The target is an SRPBCC family protein, or perhaps one domain of it. The binder is a minibinder of 66 residues.

Target sequence: MEFYRIVNLKSSEQDLQHELTLSNLEEFCTEIFNLNTPTETDVQIGGIWGEFTLRRNEIKGGIRFALVECPNALCWTITTGYPPNPDSIIIHLTINRKEKDEVFIEEINEFLDDIEVNLKKFLQQN

Starting binder sequence: MKAEELLENKGFIIVDKEYFEDPTLGIIDAYFTLKRNGKYYLLDVFEDQDEEYSKESVKEFLEFIK

Backbone model:
């Protein structure tokens, strides 16, 4: 299943990679929280779906985050500089399911609403 | 039909491909850099998915980039 959001804010690949670190996670994503001291690539997190290892990778356009132990293979990318809106930030969330119940879909949308709002606030302050 | 074939059938050229392995079920996420009509696009999909999943992922991507 695929979920797309557009954040109307101009940024760059370099700015996303510099600002969206695991140390800054709680600034742009408030529905999850750090349980340990992050590395550049890994942190233990708690949140609405329980406890996971959150993995961060730099990619073309920005950053990939993934819940390593998640049976739904939940991951999201935060990117800019590419179509359809190269001057906006694109959030793309995927799960390895064709169907999920309405409650889980609502939880994903709430998670994406949180990122959309707080990402914009965080990046506008810097 | 895998996502690569579907994308090529829609006129995309795959110019780069990076893999991210999620160890929970050996699931591999394929991160494509695509080119069509002089523009570059970014897309991630799960590689070893059934044909219906691949069709859905490509469909959602095509709608998003309209």
């Amino acid at each position: 299943m695929e979920f797309y959001r557009i954040v109307n804010l101009k940024s760059s690949e370099q700015d996303l990679q510099h600002e969206l670190t695991l140390s800054n996670l709680e600034e742009f994503c408030t529905e999850i929280f750090n349980l340990n001291t992050p590395t550049e690539t890994d942190v233990q997190i708690g949140g609405i779906w329980g406890e996971f290892t959150l993995r961060r990778n730099e990619i073309k356009g920005g950053i990939r985050f993934a819940l390593v132990e998640c049976p739904n293979a939940l991951c999201w990318t935060i990117t800019t500089g590419y179509p359809p809106n190269p001057d906006s930030i694109i959030i793309h969330l995927t799960i390895n399911r064709k169907e999920k119940d309405e409650v889980f879909i609502e939880e994903i949308n709430e998670f994406l609403d949180d990122i959309e709002v707080n990402l914009k606030k965080f990046l506008q302050q810097n | 039909m895998k996502a690569e074939e579907l994308l090529e059938n829609k006129g995309f050229i795959i110019v780069d491909k990076e893999y991210f392995e999620d160890p929970t079920l050996g699931i591999i996420d394929a991160y494509f850099t695509l080119k069509r009509n002089g523009k570059y696009y970014l897309l991630d999909v799960f590689e070893d998915q059934d044909e219906e999943y691949s069709k859905e992922s490509v469909k959602e991507f095509l709608e998003f980039i309209k």

The site on the target is a stretch of strands with loops at its edges. The strands offer greasy and aromatic residues such as Y4, I6, I59, I90 and I95, along with the charged R64 and E2. The loops add K60, V68, E69, Y82, P83, P84, N96 and K98. The starting binder meets this surface with three strands and its second helix. F20, Y41, F46 and F64 pack against the target, while D16, D22, D29 and D50 form salt bridges with its lysines and arginine.

All of this is computed, not measured: the structures are models, and each shift in binding reflects how favorably a structure prediction model rates that variant's interface. Each step makes one edit to the running best, which changes only when an edit comes out ahead.

What happens if a small polar loop residue becomes a large aromatic one? The edit is T24F. In the binder, T24 packs on the target's E69, and its side chain H-bonds to the backbone of V68. The prediction shows no clear change, so the running best keeps T24. F24 still packs on E69 but has lost the H-bond, as expected of a side chain with no polar group. Elsewhere, the binder's E52 picks up a salt bridge with K98, which may help to balance the loss.

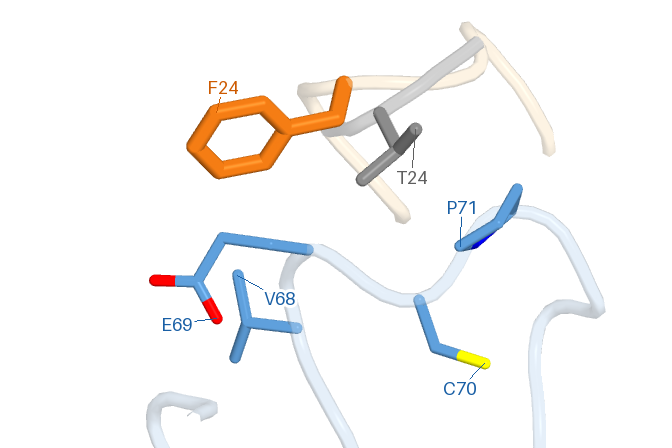
Close-up of T24F in the binder, with the old side chain in gray, the new one in orange and target residues V68, E69, C70 and P71 in blue. The close-ups each come from a single predicted structure, whose polar contacts are dashed; some don't hold up in repeat predictions, and the text doesn't count them.

Does the binder's third strand need an aromatic ring at position 41, or will a branched aliphatic do? Y41 packs on the target's P83, and the edit is Y41I. I41 is predicted to bind far more weakly, and the edit is dropped. The new side chain makes only slight contact with Y82 and P83, and the neighboring Y40 loses its packing on Y82. Isoleucine is smaller and has no ring, so it probably covers the proline poorly.

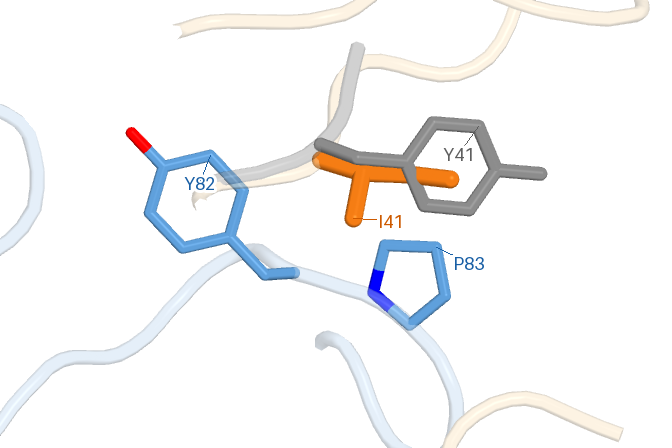
Close-up of Y41I in the binder, shown with target residues Y82 and P83.

Can a flexible, greasy side chain stand in for a phenylalanine on the second helix? F64 packs on Y4, I6, P84 and I90 of the target, and the edit is F64M. Predicted affinity falls sharply, and F64 stays. The model does not place M64 with any confidence, so its contacts can't be read. The loss of the aromatic ring from a greasy, partly aromatic patch is a likely reason, but no more than that.

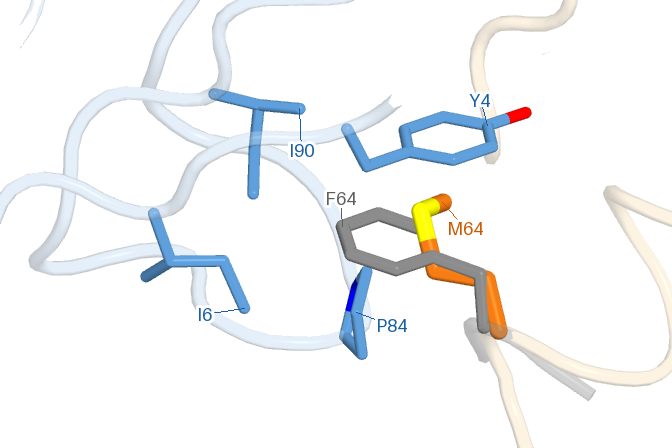
Close-up of F64M in the binder, shown with target residues Y4, I6, P84 and I90.

Also on the second helix, E60 packs on the target's E2, placing two acids side by side. What does a bulky, neutral ring do there? The edit is E60W. It neither helps nor hurts to any clear degree, and the running best is unchanged. W60 still packs on E2. Two contacts are lost elsewhere: T24's H-bond to the backbone of V68 and K39's packing on P83. Removing a negative charge beside E2 might have been expected to help, but no such benefit shows.

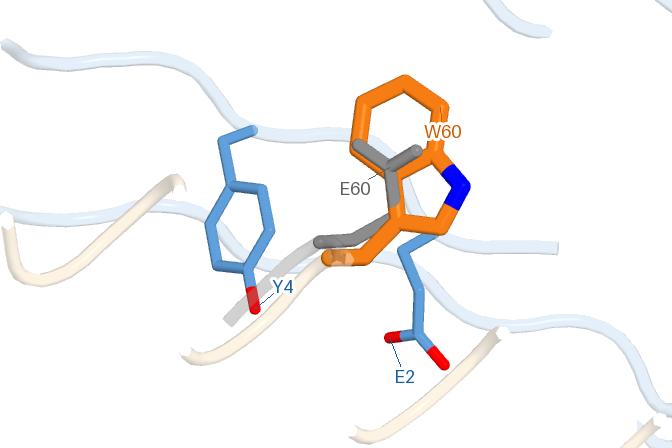
Close-up of E60W in the binder, shown with target residues E2 and Y4.

What if the lysine next to Y40 is traded for something shorter and uncharged? K39, on the third strand, packs on the target's P83, and the edit is K39N. This variant is predicted to bind much more tightly, and it becomes the running best. N39 still packs on P83, so its own contact doesn't explain the gain. Around it, Y41 now packs on Y82 as well as P83, L42's backbone H-bonds to Y82, and Y31 packs on K60, while Y40 loses Y82 and F64 loses P84. The improvement may come from this resettling of the strand, though the contacts alone don't prove it.

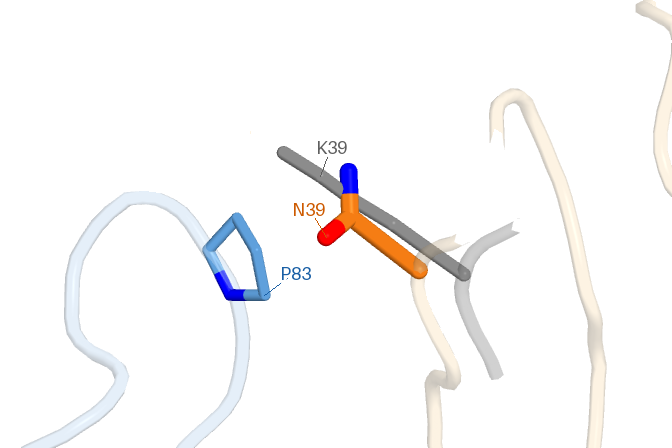
Close-up of K39N in the binder, shown with target residue P83.

With N39 in place, how much does the ring of F61 matter? This helix residue packs on the target's Y82, and the edit is F61L. The variant falls far behind in the prediction, so F61 is kept. L61 only grazes Y4, and F64 and Y41 both lose their packing on Y82, although Y40 gains it. Leucine is smaller and not aromatic, which probably makes it a poorer partner for the tyrosine.

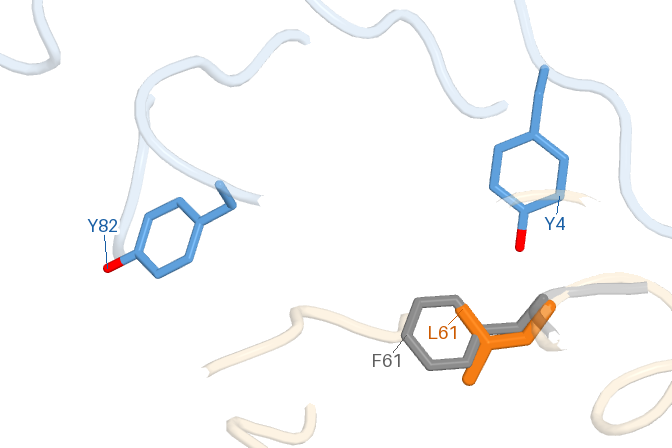
Close-up of F61L in the binder, shown with target residues Y4 and Y82.

Could a tyrosine do more than a leucine in the middle of the third strand? L42 packs on K60, T79 and Y82, and its backbone H-bonds to Y82. The edit is L42Y. Predicted affinity stays about level, and the running best stands. Y42 keeps all three packing partners and adds G61, but the backbone H-bond is gone. D16 gains a salt bridge with K60, while D29 no longer packs on R64. Gains and losses seem roughly to cancel.

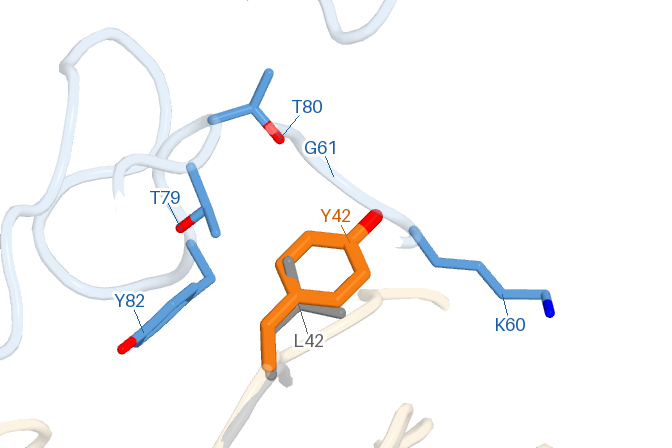
Close-up of L42Y in the binder, shown with target residues K60, G61, T79, T80 and Y82.

What does moving a methyl group do at a residue that hardly meets the target? L43 makes only marginal contact with Y4 and H92, and the edit is L43I. There is next to no predicted difference, and L43 remains. I43 sits lightly against Y4 alone. D44 trades its salt bridge with R64 for an H-bond to H92. With so little contact before or after, a flat result is unsurprising.

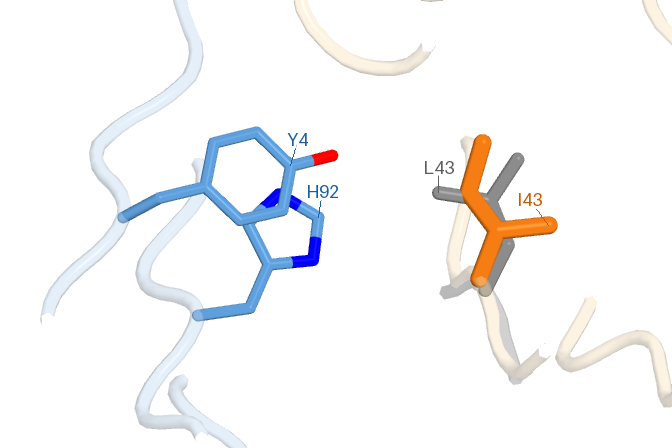
Close-up of L43I in the binder, shown with target residues Y4 and H92.

F20, on the first strand, packs on N57, I59 and R64 of the target. Does a larger aromatic ring suit the same spot? The edit is F20W. It is expected to hurt binding badly, and F20 is retained. Surprisingly, W20 still packs on all three residues. The losses lie elsewhere: D29 no longer packs on R64, Y41 lets go of Y82, and L42's backbone H-bond disappears. Tryptophan's extra bulk may be pushing the neighboring strands out of place.

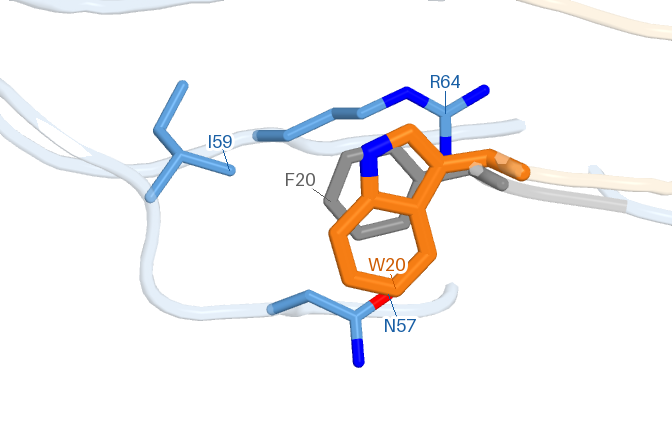
Close-up of F20W in the binder, shown with target residues N57, I59 and R64.

Position 42 can also be tested with a polar side chain. Is its greasiness needed where it packs on K60, T79 and Y82? The edit is L42Q. The prediction barely separates the two, and the running best keeps its leucine. Q42 packs only on K60, yet its backbone still H-bonds to Y82, and Y31 gains packing on T77. The lost packing appears to cost little here.

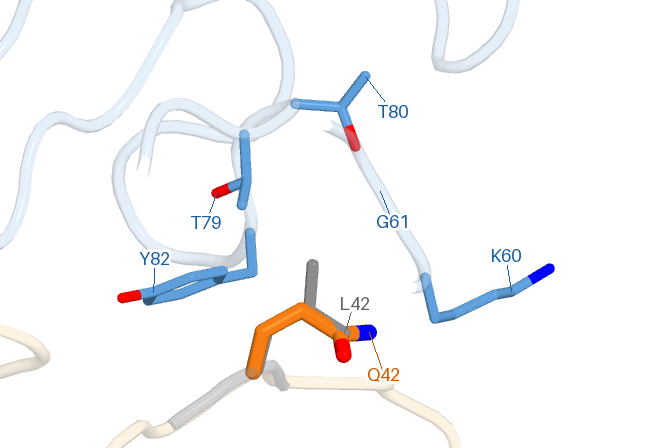
Close-up of L42Q in the binder, shown with target residues K60, G61, T79, T80 and Y82.

If a larger residue is one test of F20, what does a much smaller one show? The edit is F20V, again at the side chain that packs on N57, I59 and R64. It brings a large predicted loss, and F20 stays. V20 reaches N57 and R64 but no longer I59. P23, T24 and E52 gain contacts, while D29, Y31 and N39 lose some. Valine is probably too small to fill the space that phenylalanine occupies.

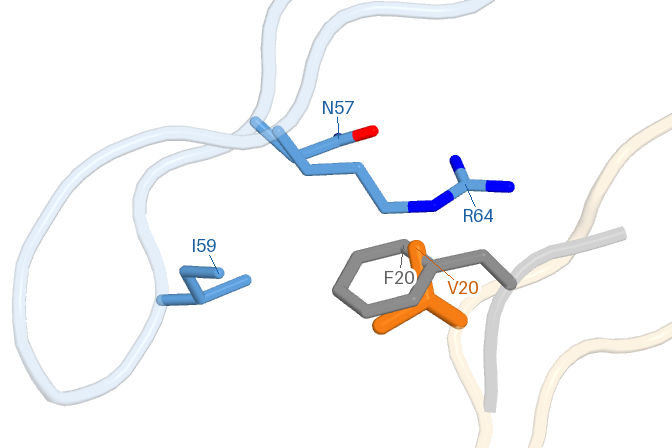
Close-up of F20V in the binder, shown with target residues N57, I59 and R64.

Would leucine, another aliphatic, serve at position 41, where Y41 now packs on both Y82 and P83? The edit is Y41L. It comes out far behind in the prediction and is not kept. L41 holds on to P83 but loses Y82, and D44 drops its packing on T77. As with isoleucine, the missing aromatic ring is the likeliest cause, since keeping P83 is evidently not enough.

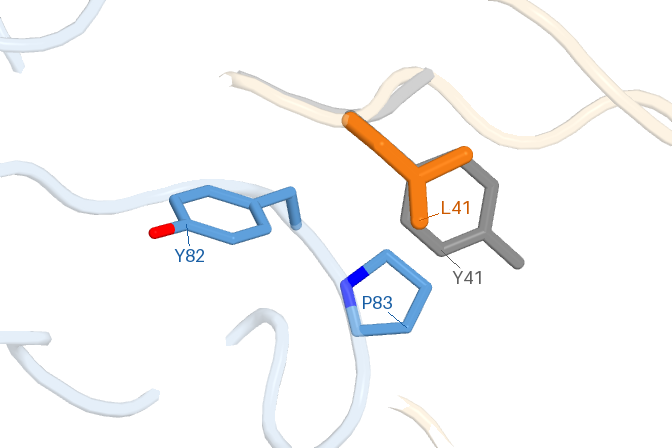
Close-up of Y41L in the binder, shown with target residues Y82 and P83.

How much is a salt bridge on the third strand worth? D44 pairs with the target's R64 and packs on T77, and the edit is D44S. Predicted binding holds steady, and D44 is left in place. S44 has no charge to offer R64 and makes only faint contact with E2, T77, H92 and T94. The salt bridge seems to add little here, perhaps because D29 also pairs with R64.

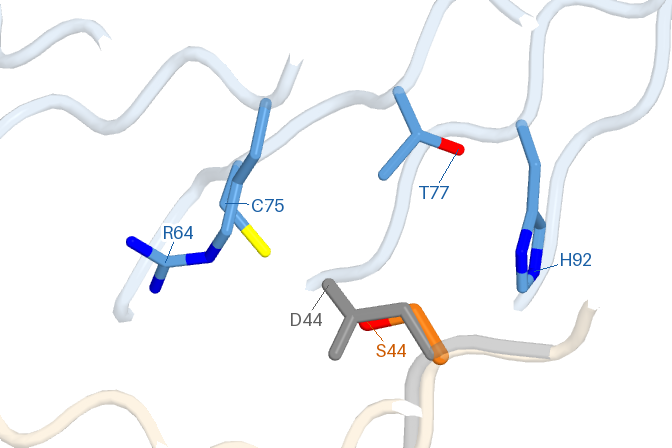
Close-up of D44S in the binder, shown with target residues R64, C75, T77 and H92.

Can a loop residue with almost no contact be made to do some work? L25 just brushes the target's P71, and the edit is L25M. The predicted effect is negligible, and the running best doesn't change. M25 does pack on C70 and P71, most likely because its side chain is longer and more flexible, but the added contact brings no visible benefit.

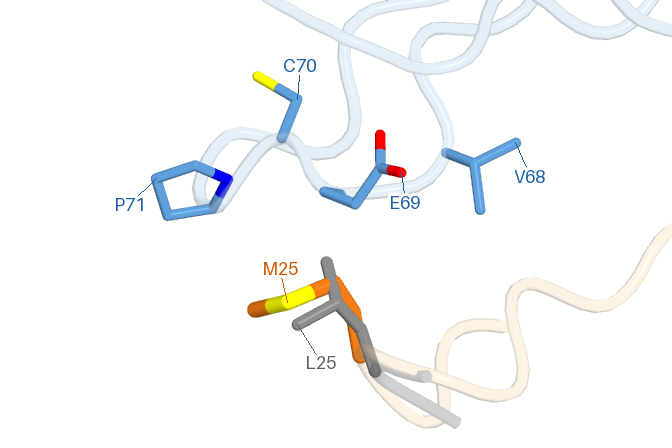
Close-up of L25M in the binder, shown with target residues V68, E69, C70 and P71.

D29, on the second strand, packs on R64 and forms a salt bridge with it. Does the same charge on a longer side chain change anything? The edit is D29E. It is predicted to bind more tightly, a plain gain, and E29 joins N39 in the running best. E29 makes the same two contacts with R64. Nearby, T33 now packs on K60, Y40 on Y82 and Q49 on N96, while Y41 and L42's backbone lose Y82 and N39 loses P83. The extra length may let the acid meet the arginine with less strain, but the contacts don't settle it.

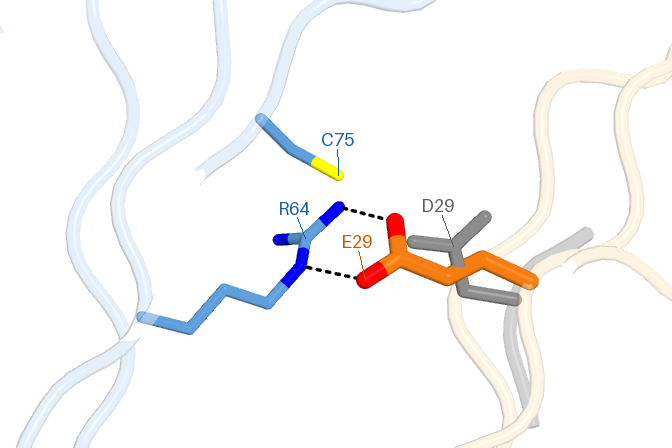
Close-up of D29E in the binder, shown with target residues R64 and C75.

Does tyrosine at position 42 fare any differently now that E29 is present? L42 packs on K60, T79 and Y82, and the edit is L42Y once more. This time it is predicted to bind more weakly, and leucine stays. Y42 again packs on all three and on G61, and D16 regains its salt bridge with K60. But E29 loses its packing on R64, Y31 its packing on K60, and I27 its packing on A73. The bulkier ring may disturb the arrangement around E29.

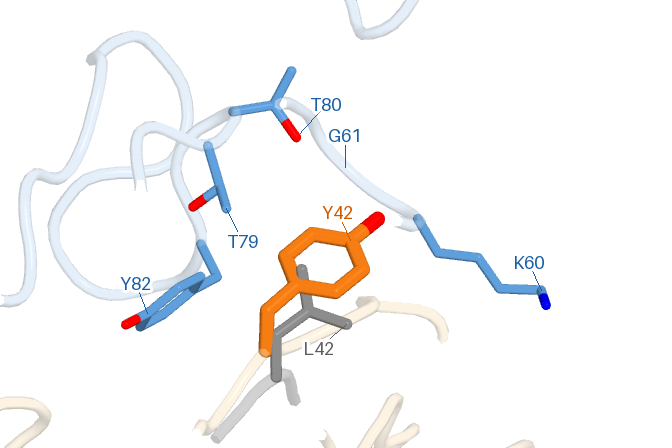
Close-up of L42Y made alongside E29 in the binder, shown with target residues K60, G61, T79, T80 and Y82.

The overall best is therefore the starting binder with two edits, K39N and D29E. It is predicted to bind far more tightly than the start, and its modelled interface is confident.

Best binder sequence: MKAEELLENKGFIIVDKEYFEDPTLGIIEAYFTLKRNGNYYLLDVFEDQDEEYSKESVKEFLEFIK

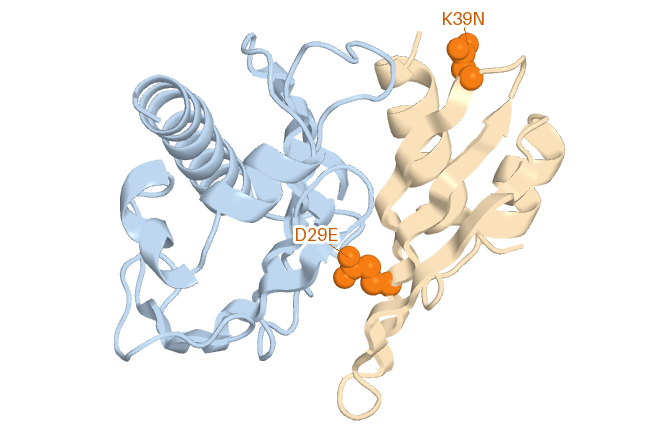
The whole complex, with the target in pale blue, the binder in pale orange and the side chains that differ from the start, E29 and N39, as orange spheres.

What does this target want from a binder? The predictions favor aromatic side chains at four positions: F20 over N57, I59 and R64; Y41 against P83; F61 by Y82; and F64 among Y4, I6, P84 and I90. Every replacement tried there costs a great deal, and at position 20 both a larger and a smaller residue fail, so size matters as well as greasiness. Opposite R64, an acid at position 29 suits the charge, with glutamate favored over aspartate. At position 39, asparagine is favored over lysine, for reasons the contacts leave open.

Other positions are more forgiving. T24, L25, L43, D44 and E60 each accept the one change tried, with little predicted effect. Position 42 tolerates glutamine or tyrosine beside D29, but tyrosine hurts beside E29, so a verdict on one edit can shift once another is in place. The things to avoid are trimming the aromatic anchors, overfilling the space at F20, and counting contacts as if each were a gain: W20 keeps all of its own and still falls far behind.